# Nanobody mutations against an Emticicia LytTR family DNA-binding domain-containing protein

Target sequence: MEANLTIENTLVHVGGRKKLPTRNIINMDADENYTIITMNTGQKIIVATTLKKIEAKVTDFKNFVRVNKSTILNTDYARLHENTFVLPDKRVVEFSRRKWKKFQTTIAQQAS

Starting nanobody: EVQLAESGGGLVEPGGSLRLSCAASGRISSILNAGWGRQAPGKQRELVATIGLFGGTDYVDSVKGRFTISRDNAKNTVYLQMNSLKPEDTAVYYCNANIVLGSGRAEDSWGQGTQVTVSS

Predicted structure:
């Protein structure tokens, strides 16, 4: 039954009474006291919720990675190039040093 | 240097099945995202199936329910099981992978392609 969860649009509550399908989220960016959520349709959704609070809500979904203070991204849409992610719109997102080290540990565990 | 080697293509009648394989070789630490793209004559290459590091899959509507992508991380291999094949599935199929090298660098690679032809 757990494999069927990847077929459904599992919803995550992102604040402001909004629930979004996790598979359709490309990335989420901090903008002062707001978070800008970019969907795979190109739509941008702005919520009055901090990235830290959203991070806590997506922590159970392994495909989301907090890469730095400004950005959470969905690894299903991003390509790793050297130590940065490249998003579908060609934007380059750099890991903070601490987050890069954590991510390297994660991918080493998945390879074993 | 990483090489992606596709196999399993061929000629098949409509309704038939093929299983494509993509073996990654070289100094590879891990495969992150992988996928299969296809390019029919006169058309642009399109991704039809993707699989993430943590097993999340996605498919274009035209292949949903007929194609299944999977991966074997121990073998650095990605598979595409294609069932209920249709003439419109005729294309060169290319493996794509985002790979972390032994050096720790990541790169994005495409294979050379394998021909799939579905005709009566």
């Amino acid at each position: 039954m757990e494999a069927n969860l990847t077929i459904e649009n599992t919803l995550v509550h992102v604040g402001g009474r909004k629930k979004l399908p996790t598979r359709n989220i490309i990335n989420m960016d901090a903008d002062e006291n707001y978070t800008i959520i970019t969907m795979n349709t190109g739509q941008k959704i702005i919520v009055a919720t901090t990235l830290k609070k959203i991070e806590a809500k997506v922590t159970d979904f392994k495909n989301f990675v907090r890469v730095n203070k400004s950005t959470i991204l969905n690894t299903d849409y991003a390509r790793l190039h050297e130590n940065t992610f490249v998003l579908p719109d060609k934007r380059v997102v750099e890991f903070s040093r601490r987050k890069w080290k954590k991510f390297q540990t994660t991918i080493a565990q998945q390879a074993s | 240097e990483v090489q992606l080697a596709e196999s399993g293509g061929g000629l098949v009648e409509p309704g038939g099945s093929l299983r494509l394989s993509c073996a990654a070789s070289g100094r590879i630490s891990s495969i992150l995202n992988a996928g299969w793209g296809r390019q029919a004559p006169g058309k642009q290459r399109e991704l039809v199936a993707t699989i993430g590091l943590f097993g999340g899959t996605d498919y274009v509507d035209s292949v949903k329910g007929r194609f299944t992508i999977s991966r074997d991380n121990a073998k650095n291999t990605v598979y595409l099981q294609m069932n209920s094949l249709k003439p419109e599935d005729t294309a060169v199929y290319y493996c794509n992978a985002n790979i972390v090298l032994g050096s720790g660098r990541a790169e994005d690679s495409w294979g050379q392609g394998t021909q799939v032809t579905v005709s009566s």

The target is a LytTR family transcriptional regulator DNA-binding domain-containing protein from Emticicia, possibly a single domain of it. The site spans a loop (target T75 to Y77), the strand that follows (target A78 to H81), another loop (target K62 and N63) and a helix (target I107, Q110 and A111). All structures and binding effects here are computed, and however plausible, none has been measured.

Numbering is sequential along each chain rather than by an antibody scheme, and residues belong to the binder unless marked as the target's. Each trial is built on and compared with the baseline, the best design up to that point.

Trial 1. E107S shortens a CDR3 glutamate that only grazes target L80. The predicted annotation for the binder is that E107S makes it bind no differently, and the baseline stands. Serine is just as marginal a neighbor of target L80, which suggests that neither the charge nor the length of this side chain matters much.

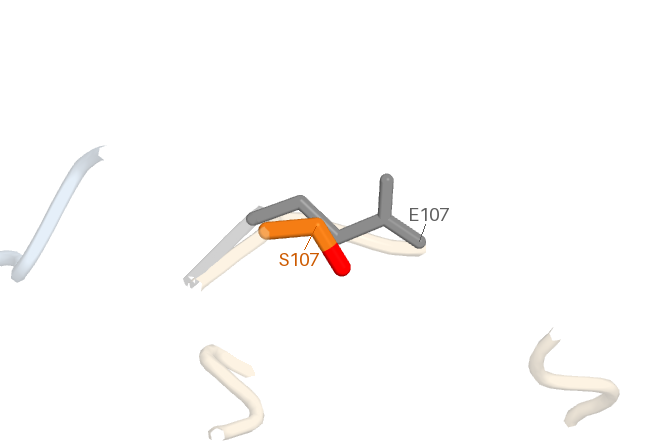
Close-up of E107S, with the old side chain in gray and the new one in orange; target residues, blue in these close-ups, are too distant to be drawn here. Dashes in these pictures mark polar contacts in a single prediction; the text follows the consensus of the predictions, so the two can differ.

Trial 2. N96Q+D108Q alters two CDR3 partners of target R79: N96 hydrogen-bonds to it and D108 forms a salt bridge with it. Should the pair be adopted, the target is expected to be held far more weakly, so neither is kept. The variant cannot be placed reliably on the target. Lengthening one partner and neutralizing the other probably disrupts the grip on the arginine, though their separate effects are unknown.

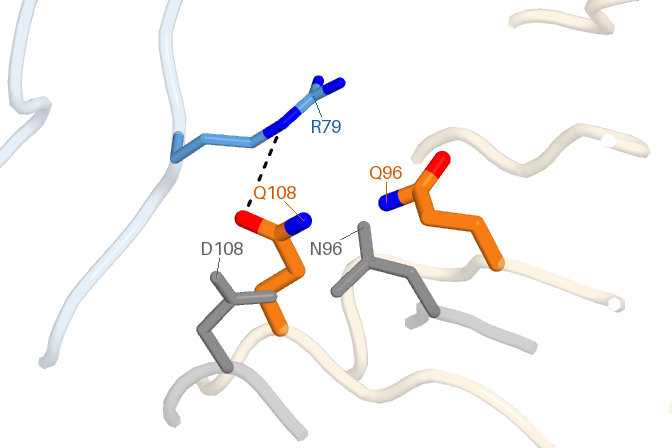
Close-up of N96Q+D108Q with target R79.

Trial 3. F54L+T57S changes CDR2, where F54 rests against target K62, N63 and Q110, and T57 just brushes target R23. The binder with both mutations is predicted to bind far less avidly than the baseline, which stays. No dependable binding geometry emerges. Leucine lacks the broad, flat face of phenylalanine, a plausible cause given the larger interface role of F54, but T57S may contribute.

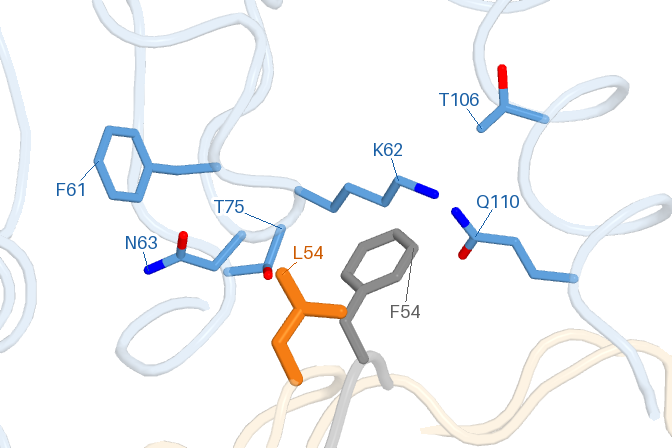
Close-up of F54L with target residues including K62, N63 and Q110.

Trial 4. S29K puts a long, positive side chain in CDR1, where serine lies at the fringe of target A111. If it were made, predicted binding would be essentially untouched, and it is not carried forward. Lysine stays equally peripheral. Elsewhere, R105 gains a salt bridge with target E82, so an added contact need not bring a net benefit.

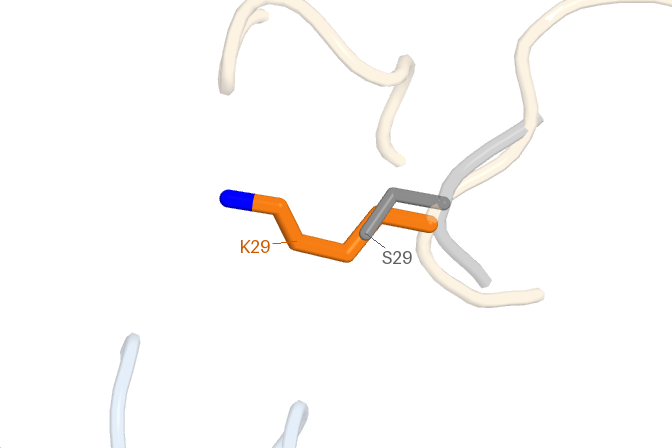
Close-up of S29K, with no target residue near enough to be drawn.

Trial 5. A106W+D108Q changes CDR3. A106 sits against target L80 and H81 and makes a backbone-to-backbone hydrogen bond with target E82, while D108 pairs with target R79. By prediction, these mutations make the binder bind far worse, and both are dropped. The complex no longer settles into a credible arrangement. Tryptophan may be too large for a spot so close to the strand, and glutamine gives up the charge pairing. D108Q is shared with trial 2, which casts suspicion on it without isolating it.

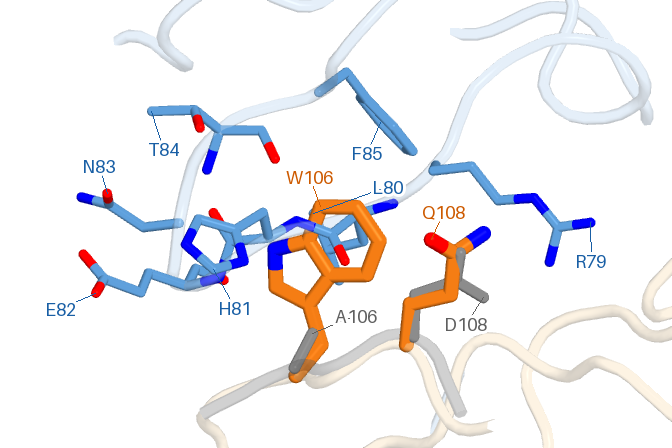
Close-up of A106W+D108Q, laid onto the earlier design's pose, with target residues R79 to F85.

Trial 6. N33S shortens the CDR1 asparagine that hydrogen-bonds to the backbone of target T75 and A78. Should it be adopted, the target is expected to be held more weakly, so the baseline keeps N33. Serine bonds to target R79 instead, and the binder repositions. L53 and F54 gain backbone hydrogen bonds to target D76, with F54 also lying against it, while the salt bridge from D58 to target R23 and the bond from A106 to target E82 disappear. Serine may be too small to fill the space beside the loop.

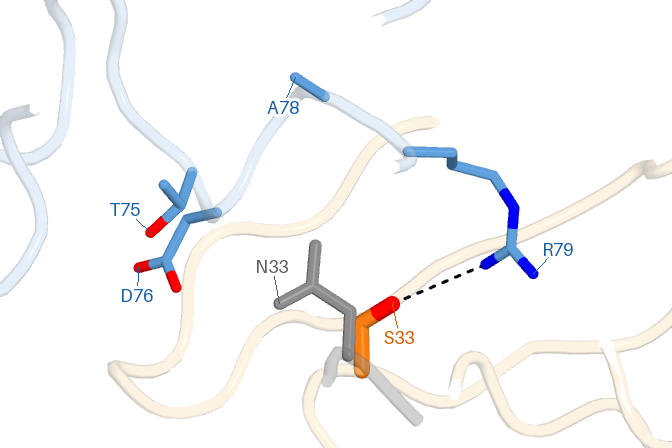
Close-up of N33S with target T75, D76, A78 and R79.

Trial 7. S30I+S103D changes a CDR1 serine that skims target I107 and A111, and a CDR3 serine with no lasting target contact. The binder with this pair is predicted to bind more avidly than the baseline, and it becomes the new baseline. I30 lies against target Q110 and A111, while D103 remains unengaged. The D58 salt bridge to target R23 and the A106 bond to target E82 are lost, so neither appears essential. Nonpolar contact with the helix is the likeliest source of the gain, although the two mutations are not separated.

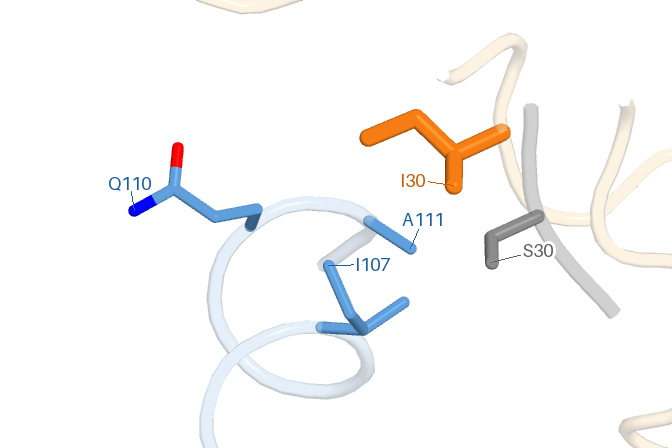
Close-up of S30I with target I107, Q110 and A111.

Trial 8. N33D swaps the CDR1 amide that bonds to the backbone of target T75 and A78 for a carboxylate of similar size. If it were made, predicted binding would be severely compromised, so it is set aside. No trustworthy placement is found. Aspartate cannot donate a side-chain hydrogen bond, and a negative charge among backbone carbonyls and near target D76 is probably costly.

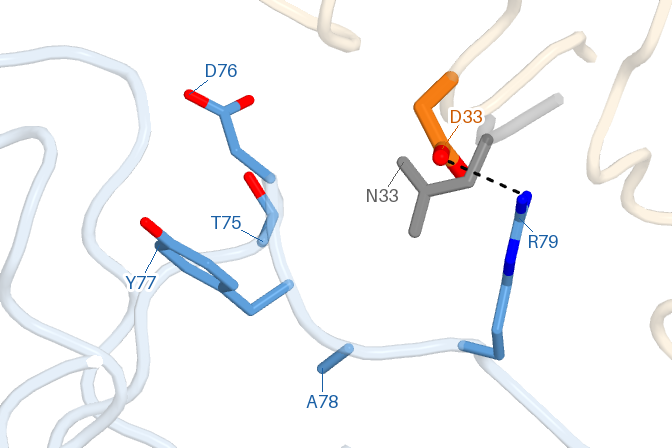
Close-up of N33D with target residues T75 to R79.

Trial 9. A97V enlarges a CDR3 alanine that makes only glancing contact with target R79. The computed annotation is that A97V makes the binder bind better, and it joins the baseline. Valine hardly engages the arginine either, but N33 gains a hydrogen bond to the backbone of target D76. The direct contacts do not explain the gain. A β-branched residue may steady the base of CDR3 between N96 and N98, both of which touch target R79.

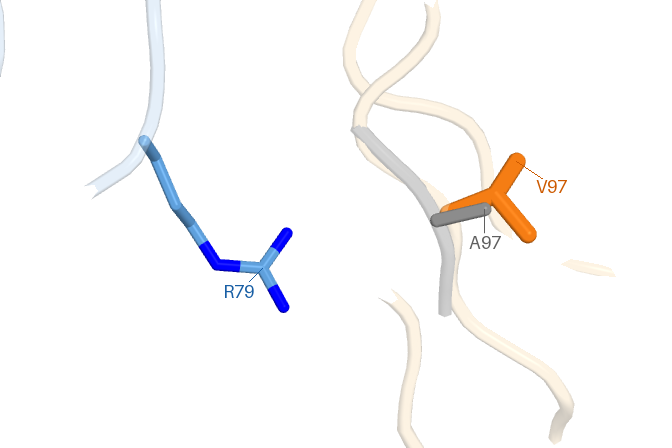
Close-up of A97V with target R79.

Trial 10. N96S shortens the CDR3 asparagine that hydrogen-bonds to target R79. Should it be adopted, the target is expected to be held far more weakly, and N96 is retained. Serine still bonds to the arginine, V97 adds a backbone hydrogen bond to it, and D58 meets target Y77, while N33 loses its bond to the backbone of target D76. These contacts do little to explain so large a drop. The exact reach and shape of asparagine may matter more than simply having a hydrogen bond.

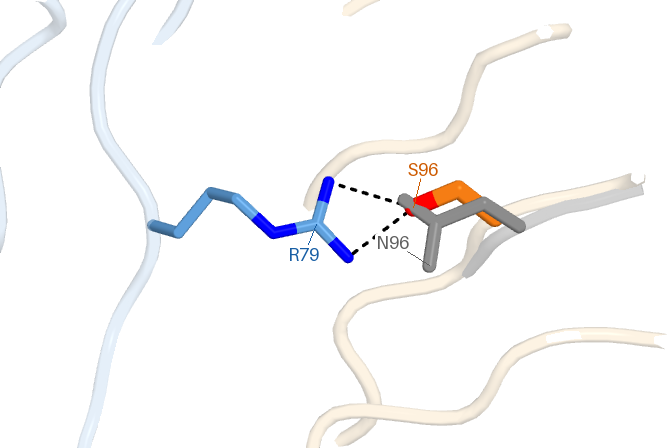
Close-up of N96S with target R79.

Trial 11. S29D+N96F changes the CDR1 serine at the edge of target A111 and the CDR3 asparagine bonded to target R79. The binder with both is predicted to bind far less avidly than the baseline, and neither is kept. D29 remains peripheral, and F96 makes no consistent contact with the target. Losing the polar partner of the arginine is the likelier cause, given trials 4 and 10, but an effect of the new negative charge cannot be excluded.

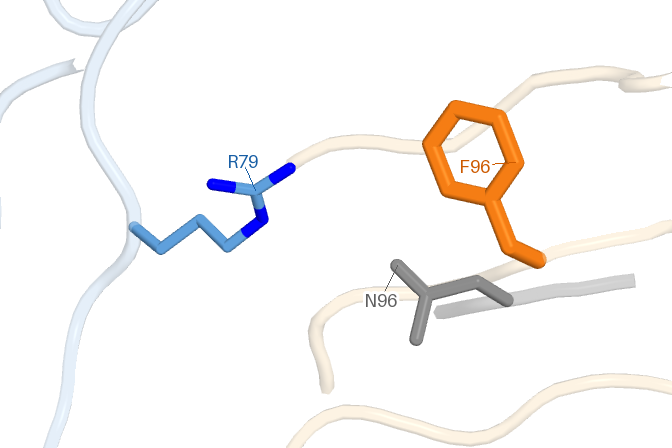
Close-up of N96F with target R79.

Trial 12. S29A removes the hydroxyl from the CDR1 serine that lightly touches target A111. If it were made, modelled binding would be about the same, so the baseline is unchanged. Alanine makes the same faint contact, implying that the hydroxyl does little for the interface.

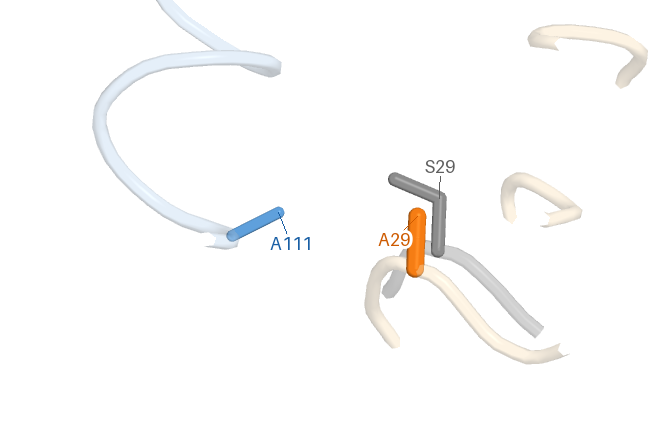
Close-up of S29A with target A111.

Trial 13. N33I puts a branched hydrocarbon in place of the CDR1 asparagine, which now hydrogen-bonds to the backbone of target D76. The prediction is that N33I makes the binder bind better, and it is carried into the baseline. Isoleucine gives up the bond and nestles against target D76, Y77 and R79. Together with the serine and aspartate results, this suggests that the position rewards uncharged bulk more than hydrogen bonding. Even charged target residues offer carbon atoms for a nonpolar side chain to lean on.

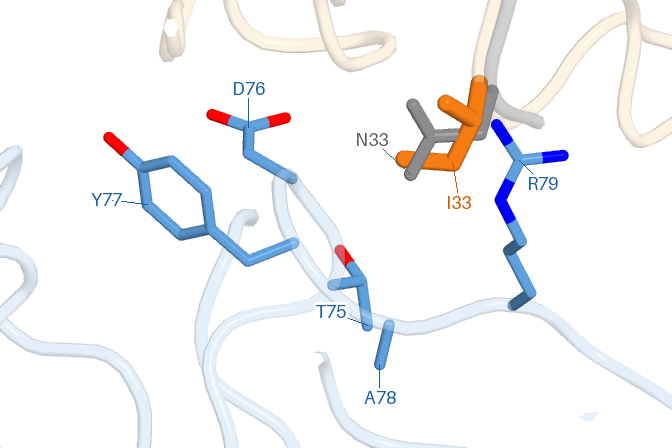
Close-up of N33I with target residues T75 to R79.

Trial 14. G52E adds an acidic side chain to a CDR2 glycine that passes just within reach of target D76. Should it be adopted, the target is expected to be held far more weakly, so glycine stays. The modelled complex has no reliable geometry. There is probably little room for a side chain here, and repulsion from target D76 could add to the crowding.

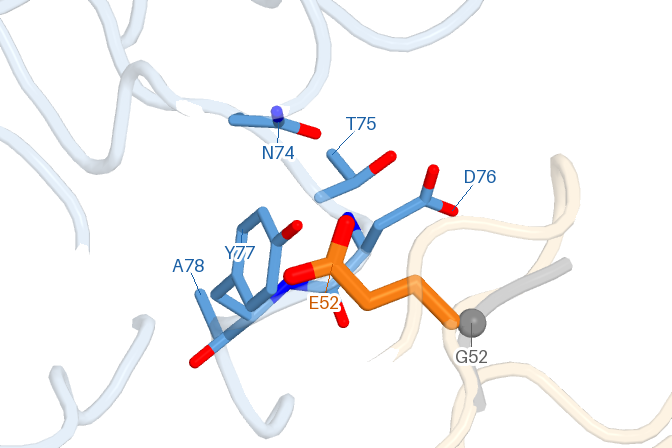
Close-up of G52E, laid onto the earlier design's pose, with target residues N74 to A78.

Trial 15. G52K+F54Y changes the same glycine beside target D76, along with F54, which lies against target K62 and N63 and hydrogen-bonds to target D76 through its backbone. The binder with this pair is predicted to bind far less avidly than the baseline, and both are discarded. Again its position on the target is unresolved. With either charge at position 52 found in a poor variant, lack of space is a better common explanation than repulsion, although the tyrosine hydroxyl could also be responsible here.

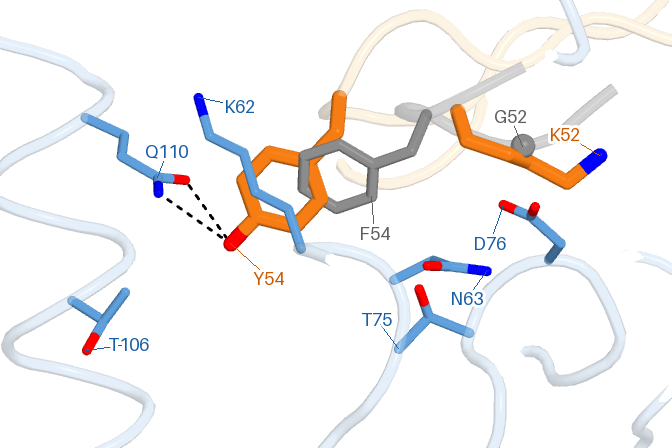
Close-up of G52K+F54Y with target residues including K62, N63, D76 and Q110.

Trial 16. G56Y places an aromatic ring on a CDR2 glycine whose backbone hydrogen-bonds to target D76. If it were made, predicted binding would be badly compromised, and the baseline stands. Tyrosine keeps that bond and reaches target R23, D76 and Y77. However, I30 trades target Q110 and A111 for target I107, and I33 trades target Y77 for target A78. The ring may push CDR1 out of its preferred seat, or the CDR2 turn may need the flexibility of glycine.

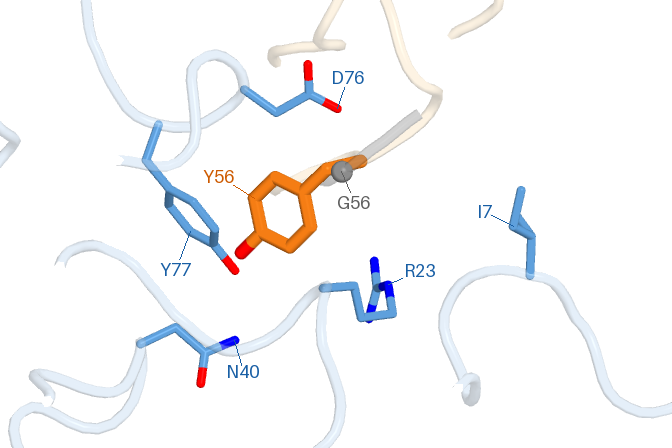
Close-up of G56Y with target residues including R23, D76 and Y77.

Trial 17. I30T+V97W replaces the CDR1 isoleucine resting on target Q110 and A111 and the CDR3 valine at the margin of target R79. The predicted annotation is that the pair makes the binder bind worse, so neither is adopted. T30 only skims target I107, W97 finds no stable partner on the target, and I33 adds contact with target A78. The smaller, more polar threonine seems to lose hold of the helix, and tryptophan may be too bulky to support CDR3 as valine does. Either could account for the decline.

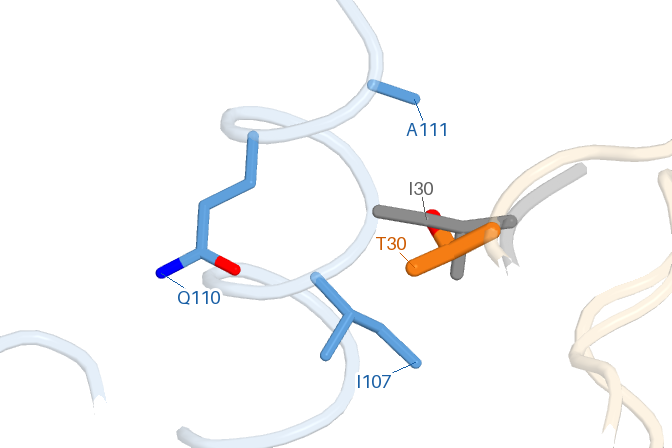
Close-up of I30T with target I107, Q110 and A111.

Trial 18. S29L puts a larger nonpolar side chain at the CDR1 position bordering target A111. Should it be adopted, the target is expected to be held about as tightly, and it is not kept. Leucine does make real contact with target A111, but a small patch at the rim of the interface apparently adds little.

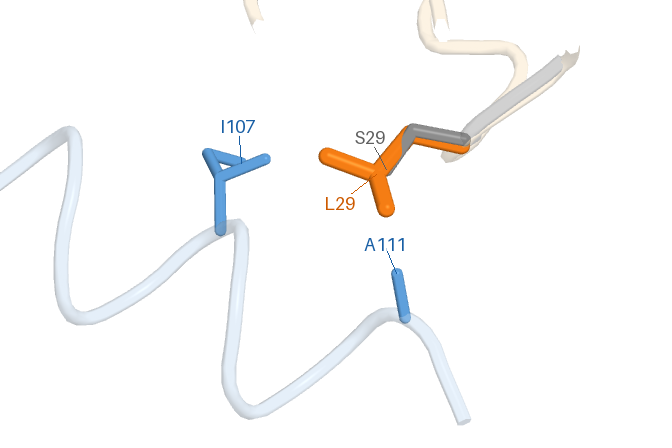
Close-up of S29L with target I107 and A111.

The best design overall is the baseline set in trial 13, which carries S30I+N33I+A97V+S103D. It is predicted to bind far better than the starting nanobody, and its interface is modelled with confidence.

Final nanobody: EVQLAESGGGLVEPGGSLRLSCAASGRISIILIAGWGRQAPGKQRELVATIGLFGGTDYVDSVKGRFTISRDNAKNTVYLQMNSLKPEDTAVYYCNVNIVLGDGRAEDSWGQGTQVTVSS

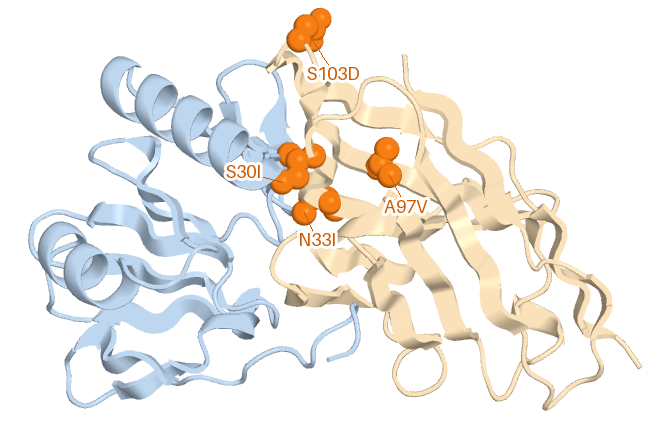
The whole final complex, with the target in pale blue, the binder in pale orange and the side chains that differ from the start as orange spheres.

The predictions favor a binder that surrounds target R79 with well-fitted polar partners: asparagine at 96, the N98 contact that also bonds to the backbone of target L80, and an acidic residue at 108. The case for D108 rests only on paired mutations. Valine is preferred to alanine at 97, probably for an indirect, structural reason.

Around this polar center, the predictions favor medium-sized nonpolar side chains. I33 covers target D76, Y77 and R79, and I30 meets the helix at target Q110 and A111, though its benefit is seen only alongside S103D. L32 and A106 sit against target L80, and V100 against target I107. In CDR2, the backbones of L53, F54 and G56 hydrogen-bond to target D76 while the F54 ring rests on target K62 and N63, an arrangement that appears to need glycine at 52 and 56.

The changes to avoid, by these predictions, are long or bulky side chains at those glycines, serine or aspartate at 33, and replacement of N96. Altering F54 or D108, shrinking I30, and placing tryptophan at 97 or 106 are also suspect, though each is seen only in combination. Position 29 accepts lysine, alanine or leucine, and position 107 accepts serine, with no clear predicted gain or loss.